# Designing a Minibinder Against Acyl Carrier Protein

The surface covered by the binder was a helix of acyl carrier protein and the loops beside it, where exposed hydrophobic side chains lie among many acidic ones. The binder was a helical protein of 90 residues.

Target sequence: MSDIADRVKNIVVEHLGVDADKVVEGASFIDDLGADSLDTVELVMAFEEEFGVEIPDDAAEKILTVKDAVSFLEESAS

Starting binder: NDHKEKIRELLKEFKKLKKIVKSRDDGDDDDDDDDEFDDKTLEELLKFLREEVKELYDEMEEHGDPSIGFVEILLQELEKLLEIVKKWNR

Predicted starting complex, target first:
């Protein structure tokens, strides 16, 4: 698991208040982790802040699972 | 960018108000004066926040900001919360 993946998981646990063992790569923020639409906005903005990137609407729409977030950030983070 | 910082600010304000509404909704159904403001003031604060969010939305739309969807979601959630509080105040 990459450093980005570990940091993403920590952010998800912190913001959603879920058990870390539930934050697996295939976990859907809404379907599996209980996030609502605003929770996903908050998560995306937390990812932006942590990694120093900008995540526009069309990218954010594709970030539905933990793996989606990690893949995007690995491609985008400097 | 300046828009993202404003979104974060508005999100913070919204979460404060949502927490108060959720607390009153989960507890006693009647007026709950132990909170910092009454239900009428809460409605007015939500309406004020809605106008701020709408203003940000309009600005982002004018400039074609690629993050406008975040504001759309915030506005949708704010409208839902405002409808709840409006029912309390009839």
């Amino acid at each position: 698991m990459s450093d980005i993946a570990d940091r993403v998981k920590n952010i998800v646990v912190e913001h959603l208040g879920v058990d870390a063992d539930k934050v697996v790569e295939g976990a859907s923020f809404i379907d599996d982790l209980g996030a609502d639409s605003l929770d996903t906005v908050e998560l995306v903005m937390a990812f932006e802040e942590e990694f120093g990137v900008e995540i526009p609407d069309d990218a954010a729409e594709k970030i539905l699972t933990v793996k989606d977030a990690v893949s995007f950030l690995e491609e985008s983070a400097s | 960018n300046d828009h993202k910082e404003k979104i974060r600010e508005l999100l913070k304000e919204f979460k404060k108000l949502k927490k108060i509404v959720k607390s009153r909704d989960d507890g006693d159904d009647d007026d709950d004066d132990d909170d910092e403001f009454d239900d009428k003031t809460l409605e007015e604060l939500l309406k004020f926040l809605r106008e701020e969010v709408k203003e940000l939305y309009d600005e982002m739309e004018e400039h074609g900001d690629p993050s406008i969807g975040f504001v759309e979601i915030l506005l949708q959630e704010l409208e839902k919360l405002l409808e709840i509080v409006k029912k309390w105040n009839r």

The binder's first and third helices lay against the target's Leu38, Val41 and Met45. Lysines on the first helix paired with the target's Asp36, Glu42 and Glu48, while backbone groups around the start of the third hydrogen-bonded to its Asp57.

All structures and outcomes described here were computed, not measured. Each trial changed binder residues in the running best, initially the starting design, and was compared with it.

## Trial 1

Changing Ser67 to Ile, Gly69 to Asn, Phe70 to Met and Ile73 to Ala gave what was expected to be a weaker binder. Phe70 had rested on the target's Val41, Val44, Met45 and Ala60, and Ile73 on its Ser37, Leu38 and Val41. Trimming both may have removed hydrophobic contact, but the variant could not be placed reliably on the target.

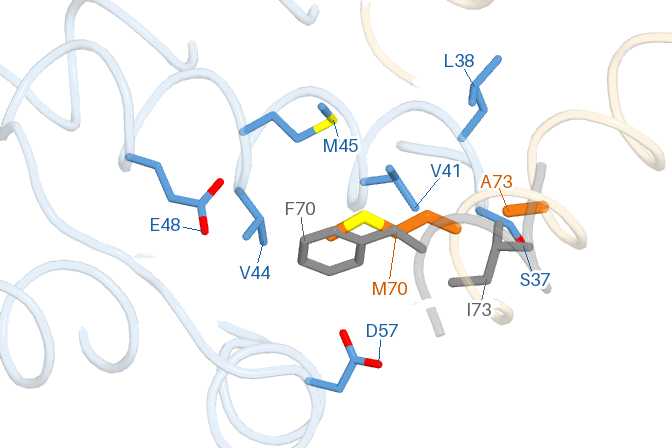
Phe70 to Met and Ile73 to Ala near Leu38, Val41 and Met45, with old side chains gray, new ones orange and target residues blue. Only one of the repeated predictions is pictured each time, with dashes for its possible hydrogen bonds; the text goes by what most predictions agree on, which may be fewer bonds.

## Trial 2

With Lys4 to Tyr and Arg24 to Lys, the design was expected to bind more weakly. Tyrosine still lay against the target's Glu48 but, being uncharged, lost lysine's salt bridge to it. Position 24 had no steady target contact in either form, so the lost charge pair was the likelier cause.

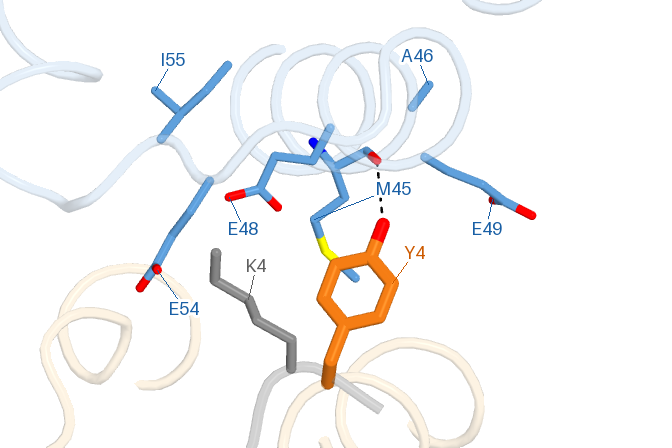
Lys4 to Tyr beside the target's Met45, Glu48 and Glu49.

## Trial 3

Ile7 to Thr, Leu11 to Asn, Phe14 to Asn and Ile68 to His left the predicted strength about the same. Thr7 and Asn14 kept their contacts with the target's Met45 and Leu38, respectively, while Asn11 moved from Leu38 and Glu42 to Val41. His68 preserved the hydrogen bond to the target's Asp57, which needs only the binder's backbone. These polar replacements were tolerated together but not kept.

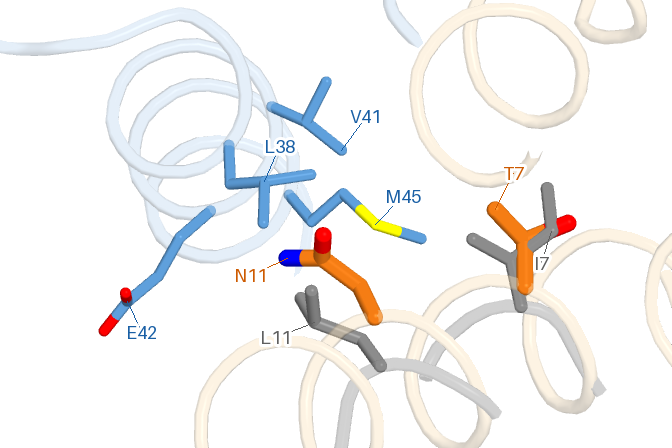
Leu11 to Asn and Ile7 to Thr near the target's Leu38, Val41, Glu42 and Met45.

## Trial 4

Lys4 to Glu, Gly69 to Asp, Leu74 to Gln and Glu77 to Ala were expected to make a much weaker binder. The model gave no trustworthy arrangement of the complex. Plausibly, the new acids at 4 and 69 were repelled by the target's Glu48 and Asp57, their predecessors' partners. Both Leu74 and Glu77 had also helped cover its Leu38.

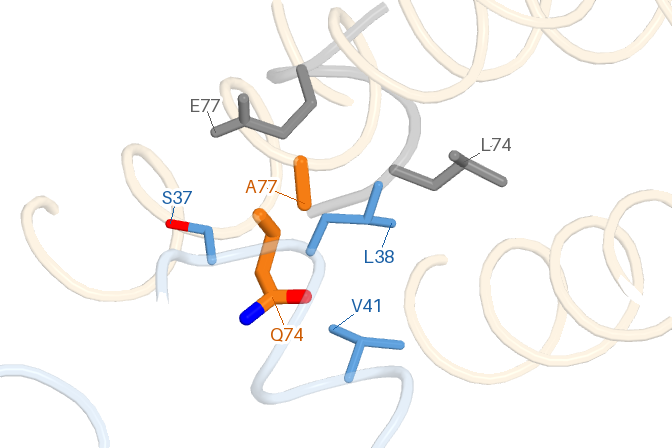
Glu77 to Ala and Leu74 to Gln near the target's Ser37, Leu38 and Val41.

## Trial 5

The variant carrying Lys4 to Arg, Ile7 to Thr, Arg8 to Leu and Phe70 to Glu was expected to be a weaker binder. Its position on the target was uncertain. Ile7, Arg8 and Phe70 had all touched the target's Met45, and a carboxylate at 70 would probably suit neither that hydrophobic patch nor the acids around it.

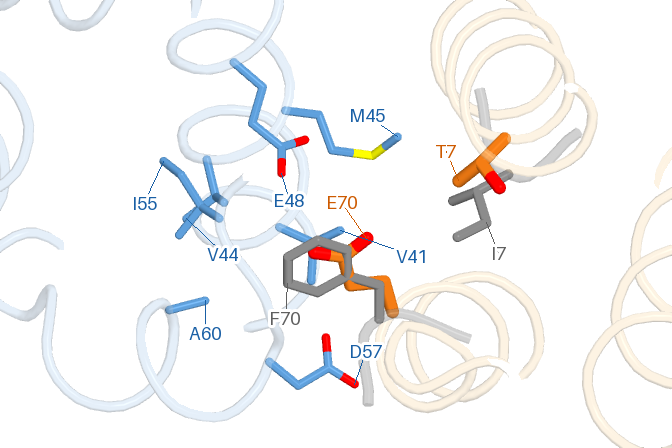
Phe70 to Glu and Ile7 to Thr near the target's Val41, Met45 and Glu48.

## Trial 6

Weaker binding was also predicted for Arg8 to Val with Leu11 to Phe, and the binding geometry remained unresolved. Valine could not supply arginine's hydrogen bond to the backbone of the target's Met45. Phenylalanine may also have fitted poorly where leucine had met the target's Leu38 and Glu42.

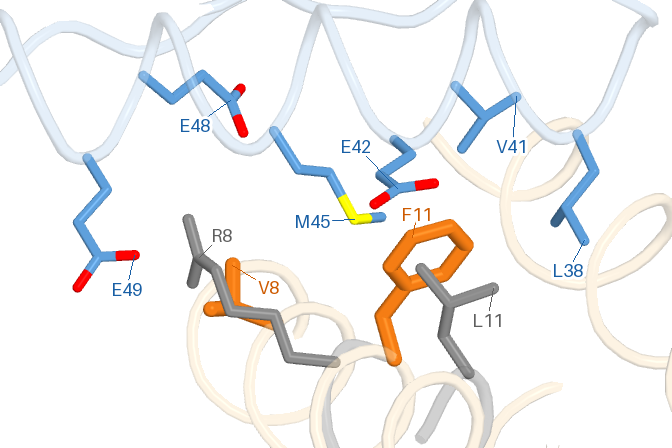
Leu11 to Phe and Arg8 to Val near the target's Leu38, Glu42 and Met45.

## Trial 7

Asp2 to Tyr, Glu55 to Arg, Asp65 to Ser and Phe70 to Arg produced what was expected to be a stronger binder, and it became the running best. Only position 70 held steady contact with the target. Like phenylalanine, arginine packed on the target's Val41 and Met45, but it added a salt bridge to Glu48 and a hydrogen bond to the Ile55 backbone.

Arginine's hydrocarbon stem and charged tip suit a hydrophobic patch with an acidic rim, which probably offset some packing lost at positions 4, 8 and 70. The other changes each removed a negative charge and may also have helped against this acidic target.

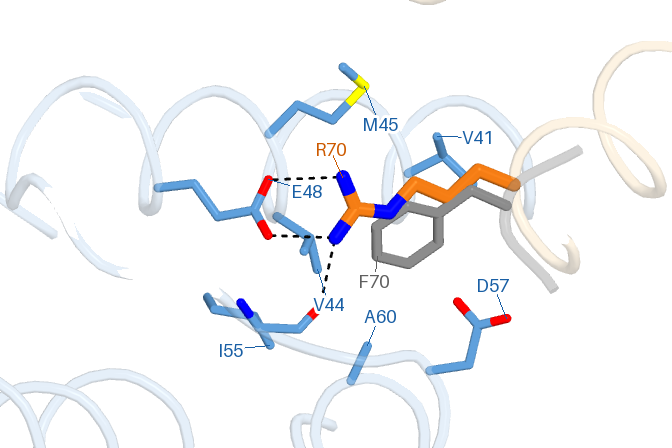
Phe70 to Arg among the target's Val41, Met45, Glu48 and Ile55.

## Trial 8

Ile68 to Lys, Gly69 to Lys, Arg70 to Trp and Ile73 to Leu were expected to yield a weaker binder. The backbone hydrogen bonds from binder positions 66, 68 and 69 to the target's Asp57 disappeared. Trp70 lay on the target's Val41, Asp57 and Ala60 without arginine's polar links, and Leu73 retained only Ser37. New salt bridges from the binder's Lys4 and Arg8 apparently did not compensate.

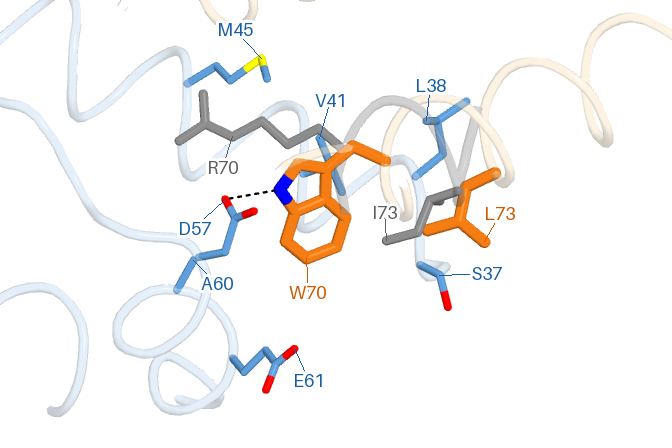
Arg70 to Trp and Ile73 to Leu near the target's Ser37, Val41 and Asp57.

## Trial 9

After Ser67 to Thr and Leu74 to Met, the design was expected to be a stronger binder, and both changes were carried forward. Serine had only grazed the target's Asp57, whereas threonine, larger by a methyl group, packed against its Glu54. Met74 took over leucine's contact with the target's Leu38, though the binder's Ile73 lost touch with that residue. The new loop contact may explain the gain, but neither change was tested alone.

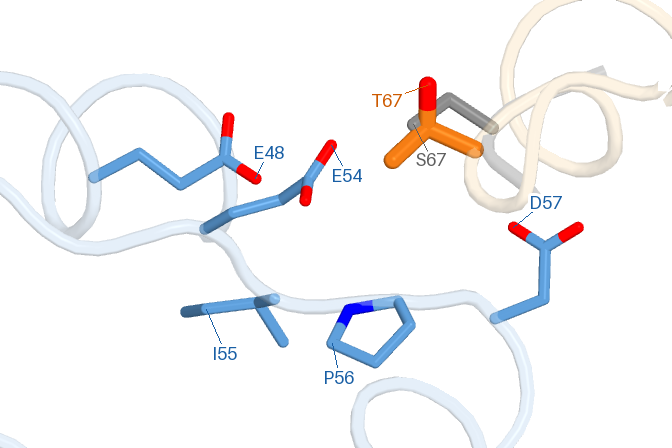
Ser67 to Thr beside the target's Glu54, Pro56 and Asp57.

## Trial 10

A much weaker binder was expected from Arg70 to Met with Ile73 to Leu. Methionine touched the target's Val41 and Val44 but offered no charged tip for Glu48 or hydrogen bond for Ile55. Leu73 lost the target's Ser37, and the binder's Thr67 came away from Glu54. Hydrophobic contact alone seemed a poor substitute for arginine.

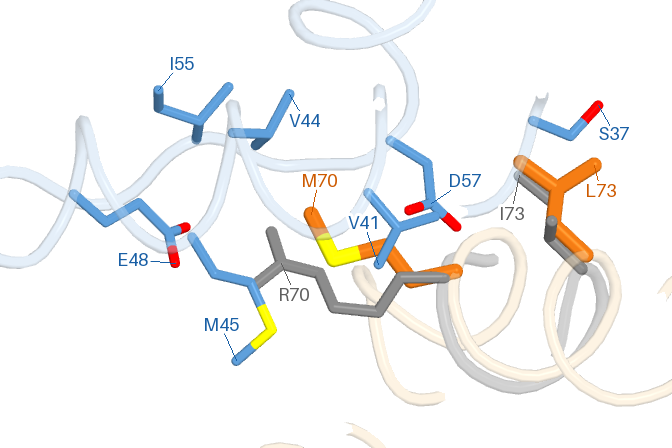
Arg70 to Met and Ile73 to Leu near the target's Val41, Val44 and Glu48.

## Trial 11

Arg70 to Ser and Glu77 to Gln sharply lowered the predicted strength. The short serine kept only the contact with the target's Val41, giving up Met45, Glu48 and Ile55, and the binder's Thr67 again left Glu54. Gln77 gained a hydrogen bond to the target's Ser37, seemingly too little to balance those losses.

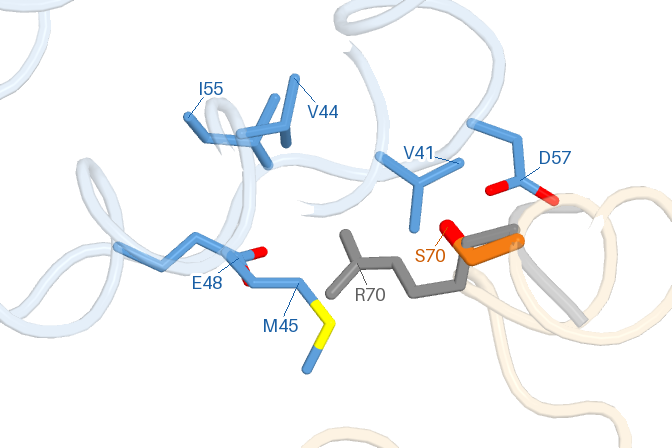
Arg70 to Ser near the target's Val41, Met45, Glu48 and Ile55.

## Trial 12

With Leu11 to Phe, Lys15 to Met, Met74 to His and Glu77 to Arg, the design was expected to be a far weaker binder. No dependable model of the complex emerged. Methionine could not have kept Lys15's salt bridges to the target's Asp39 and Glu42, and the changes at 11 and 74 may have disturbed packing around its Leu38.

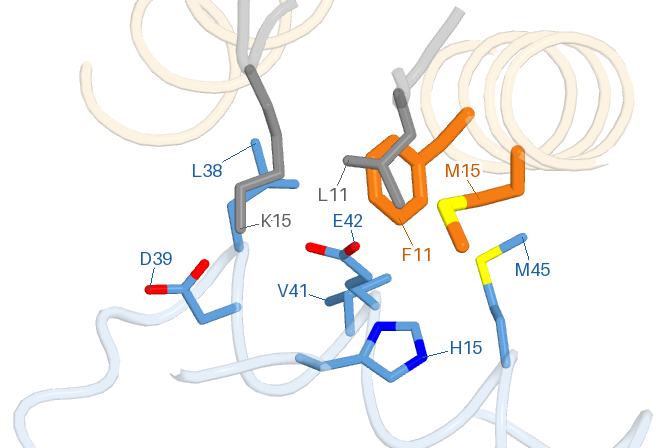
Leu11 to Phe and Lys15 to Met near the target's Leu38, Asp39 and Glu42.

## Trial 13

Ile7 to Val, Leu11 to Phe, Lys15 to Glu and Arg70 to Tyr were likewise expected to weaken binding greatly. Val7 hardly reached the target's Met45, although Phe11 now did. Glu15 placed a negative charge beside the target's Glu42. Tyr70 kept the hydrogen bond to the target's Ile55 but not the Glu48 salt bridge, and the binder's Arg8 and Lys18 lost their pairings with Glu49 and Asp36. Extra packing apparently could not replace matched charges.

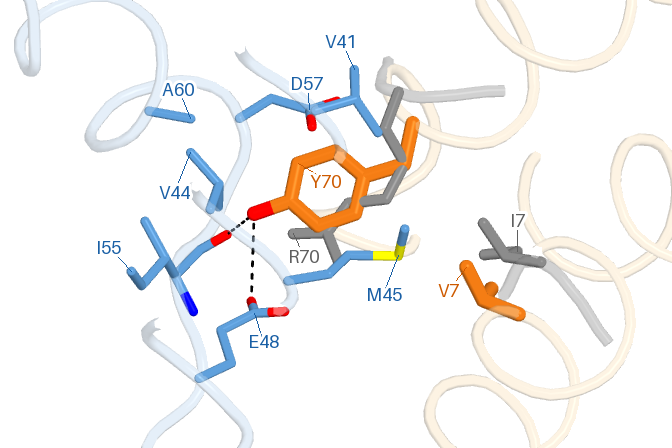
Arg70 to Tyr and Ile7 to Val near the target's Met45, Glu48 and Ile55.

## Trial 14

Pro66 to Phe with Thr67 to Lys was expected to give a weaker binder. Phe66 kept the backbone bond to the target's Asp57, Lys67 formed salt bridges with its Glu48 and Glu54, and the binder's Arg70 gained one with Asp57. These contacts did not explain the decline, though losing proline may have loosened the loop.

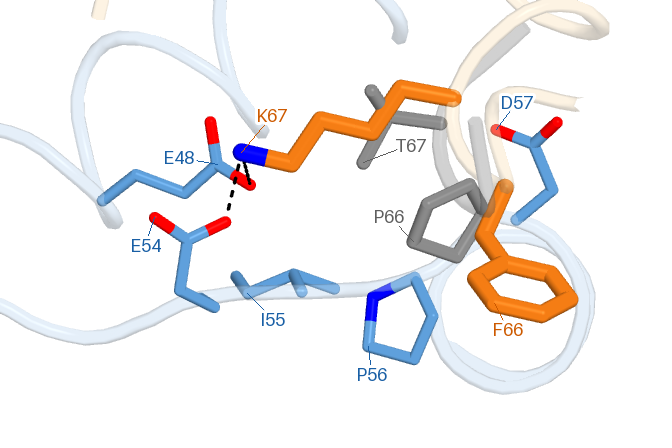
Thr67 to Lys and Pro66 to Phe near the target's Glu48, Glu54 and Asp57.

## Trial 15

Leu11 to Thr and Thr67 to Ile led to a far weaker predicted binder. Thr11 still met the target's Glu42 but no longer its Leu38, and Ile67 left Glu54 and only brushed the neighboring loop residues. Since asparagine at 11 had been tolerated in trial 3 despite also leaving Leu38, the loop change may have contributed substantially.

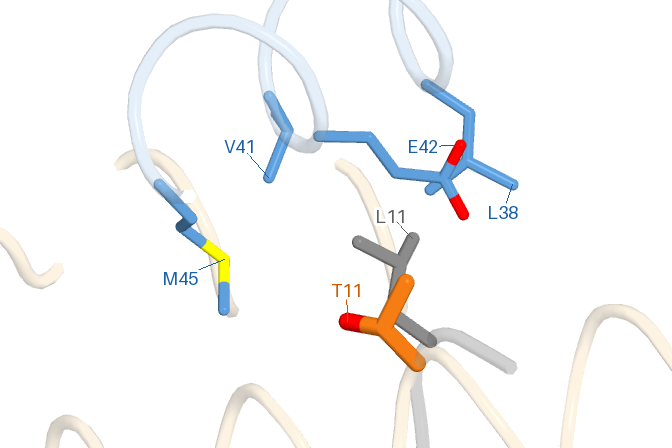
Leu11 to Thr near the target's Leu38, Val41 and Glu42.

## Trial 16

The design with Lys4 to Tyr and Phe14 to Ala was expected to be a much stronger binder and became the running best. Tyr4 traded the salt bridge with the target's Glu48 for packing on Met45 and a hydrogen bond to its backbone. Ala14 scarcely touched the target's Leu38, but the binder's Glu77 now packed there and hydrogen-bonded to Ser37, while its Leu11 gained Val41.

The same tyrosine had appeared in the weaker variant of trial 2. Here Arg70 already paired with the target's Glu48, perhaps making Lys4 dispensable, and removing the ring at 14 may have let the helices settle differently. The two changes' contributions could not be separated.

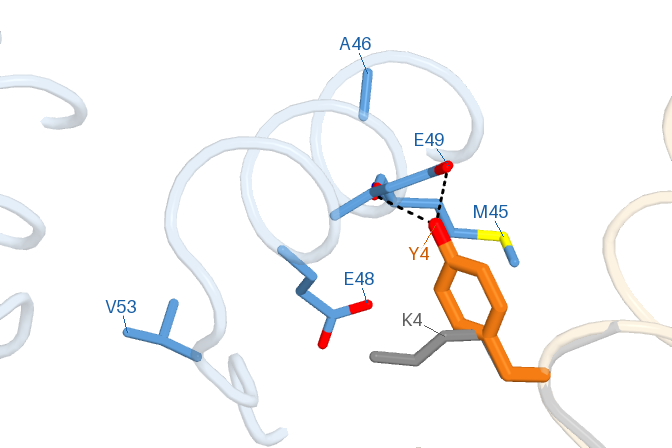
Lys4 to Tyr beside the target's Met45, Ala46 and Glu48.

## Trial 17

Glu13 to Asp and Gln76 to Ala were expected to leave binding essentially unchanged. Neither position held a steady target contact before or after, and the changes were not kept.

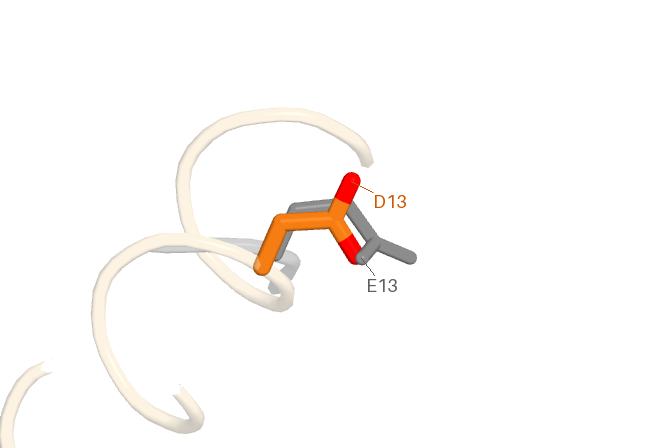
Glu13 to Asp, with no target residue close enough to be drawn.

## What the target wants

The best design came from trial 16 and combined the changes of trials 7, 9 and 16. It was expected to be a far stronger binder than the starting design, and its interface was modelled with confidence.

Final binder: NYHYEKIRELLKEAKKLKKIVKSRDDGDDDDDDDDEFDDKTLEELLKFLREEVKRLYDEMEEHGSPTIGRVEIMLQELEKLLEIVKKWNR

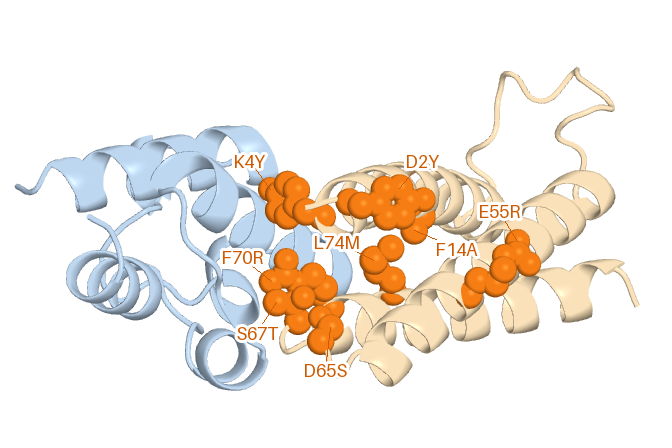
The final complex, with the target pale blue, the binder pale orange and side chains that differ from the start as orange spheres.

The predictions favored covering the target's Leu38, Val41 and Met45 with the binder's Ile7, Leu11, Ile73 and Met74, although 7 and 11 tolerated some polar replacements. Around that core they favored positive side chains: Arg8 for the target's Glu49, Lys15 for Asp39 and Glu42, and Lys18 for Asp36. Arginine at 70 served both needs, crossing the hydrophobic patch to reach Glu48 and the Ile55 backbone. With it in place, tyrosine at 4 and a small residue at 14 were favored together.

At the edges, the favored binder kept Thr67 against the target's Glu54, Glu77 against Ser37 and Leu38, and the backbone of Pro66, Ile68 and Gly69 bonded to Asp57. The predictions argued against acids facing the target's acids, replacements for Arg70 or Gly69, and phenylalanine at 11, though each was tested only alongside other changes.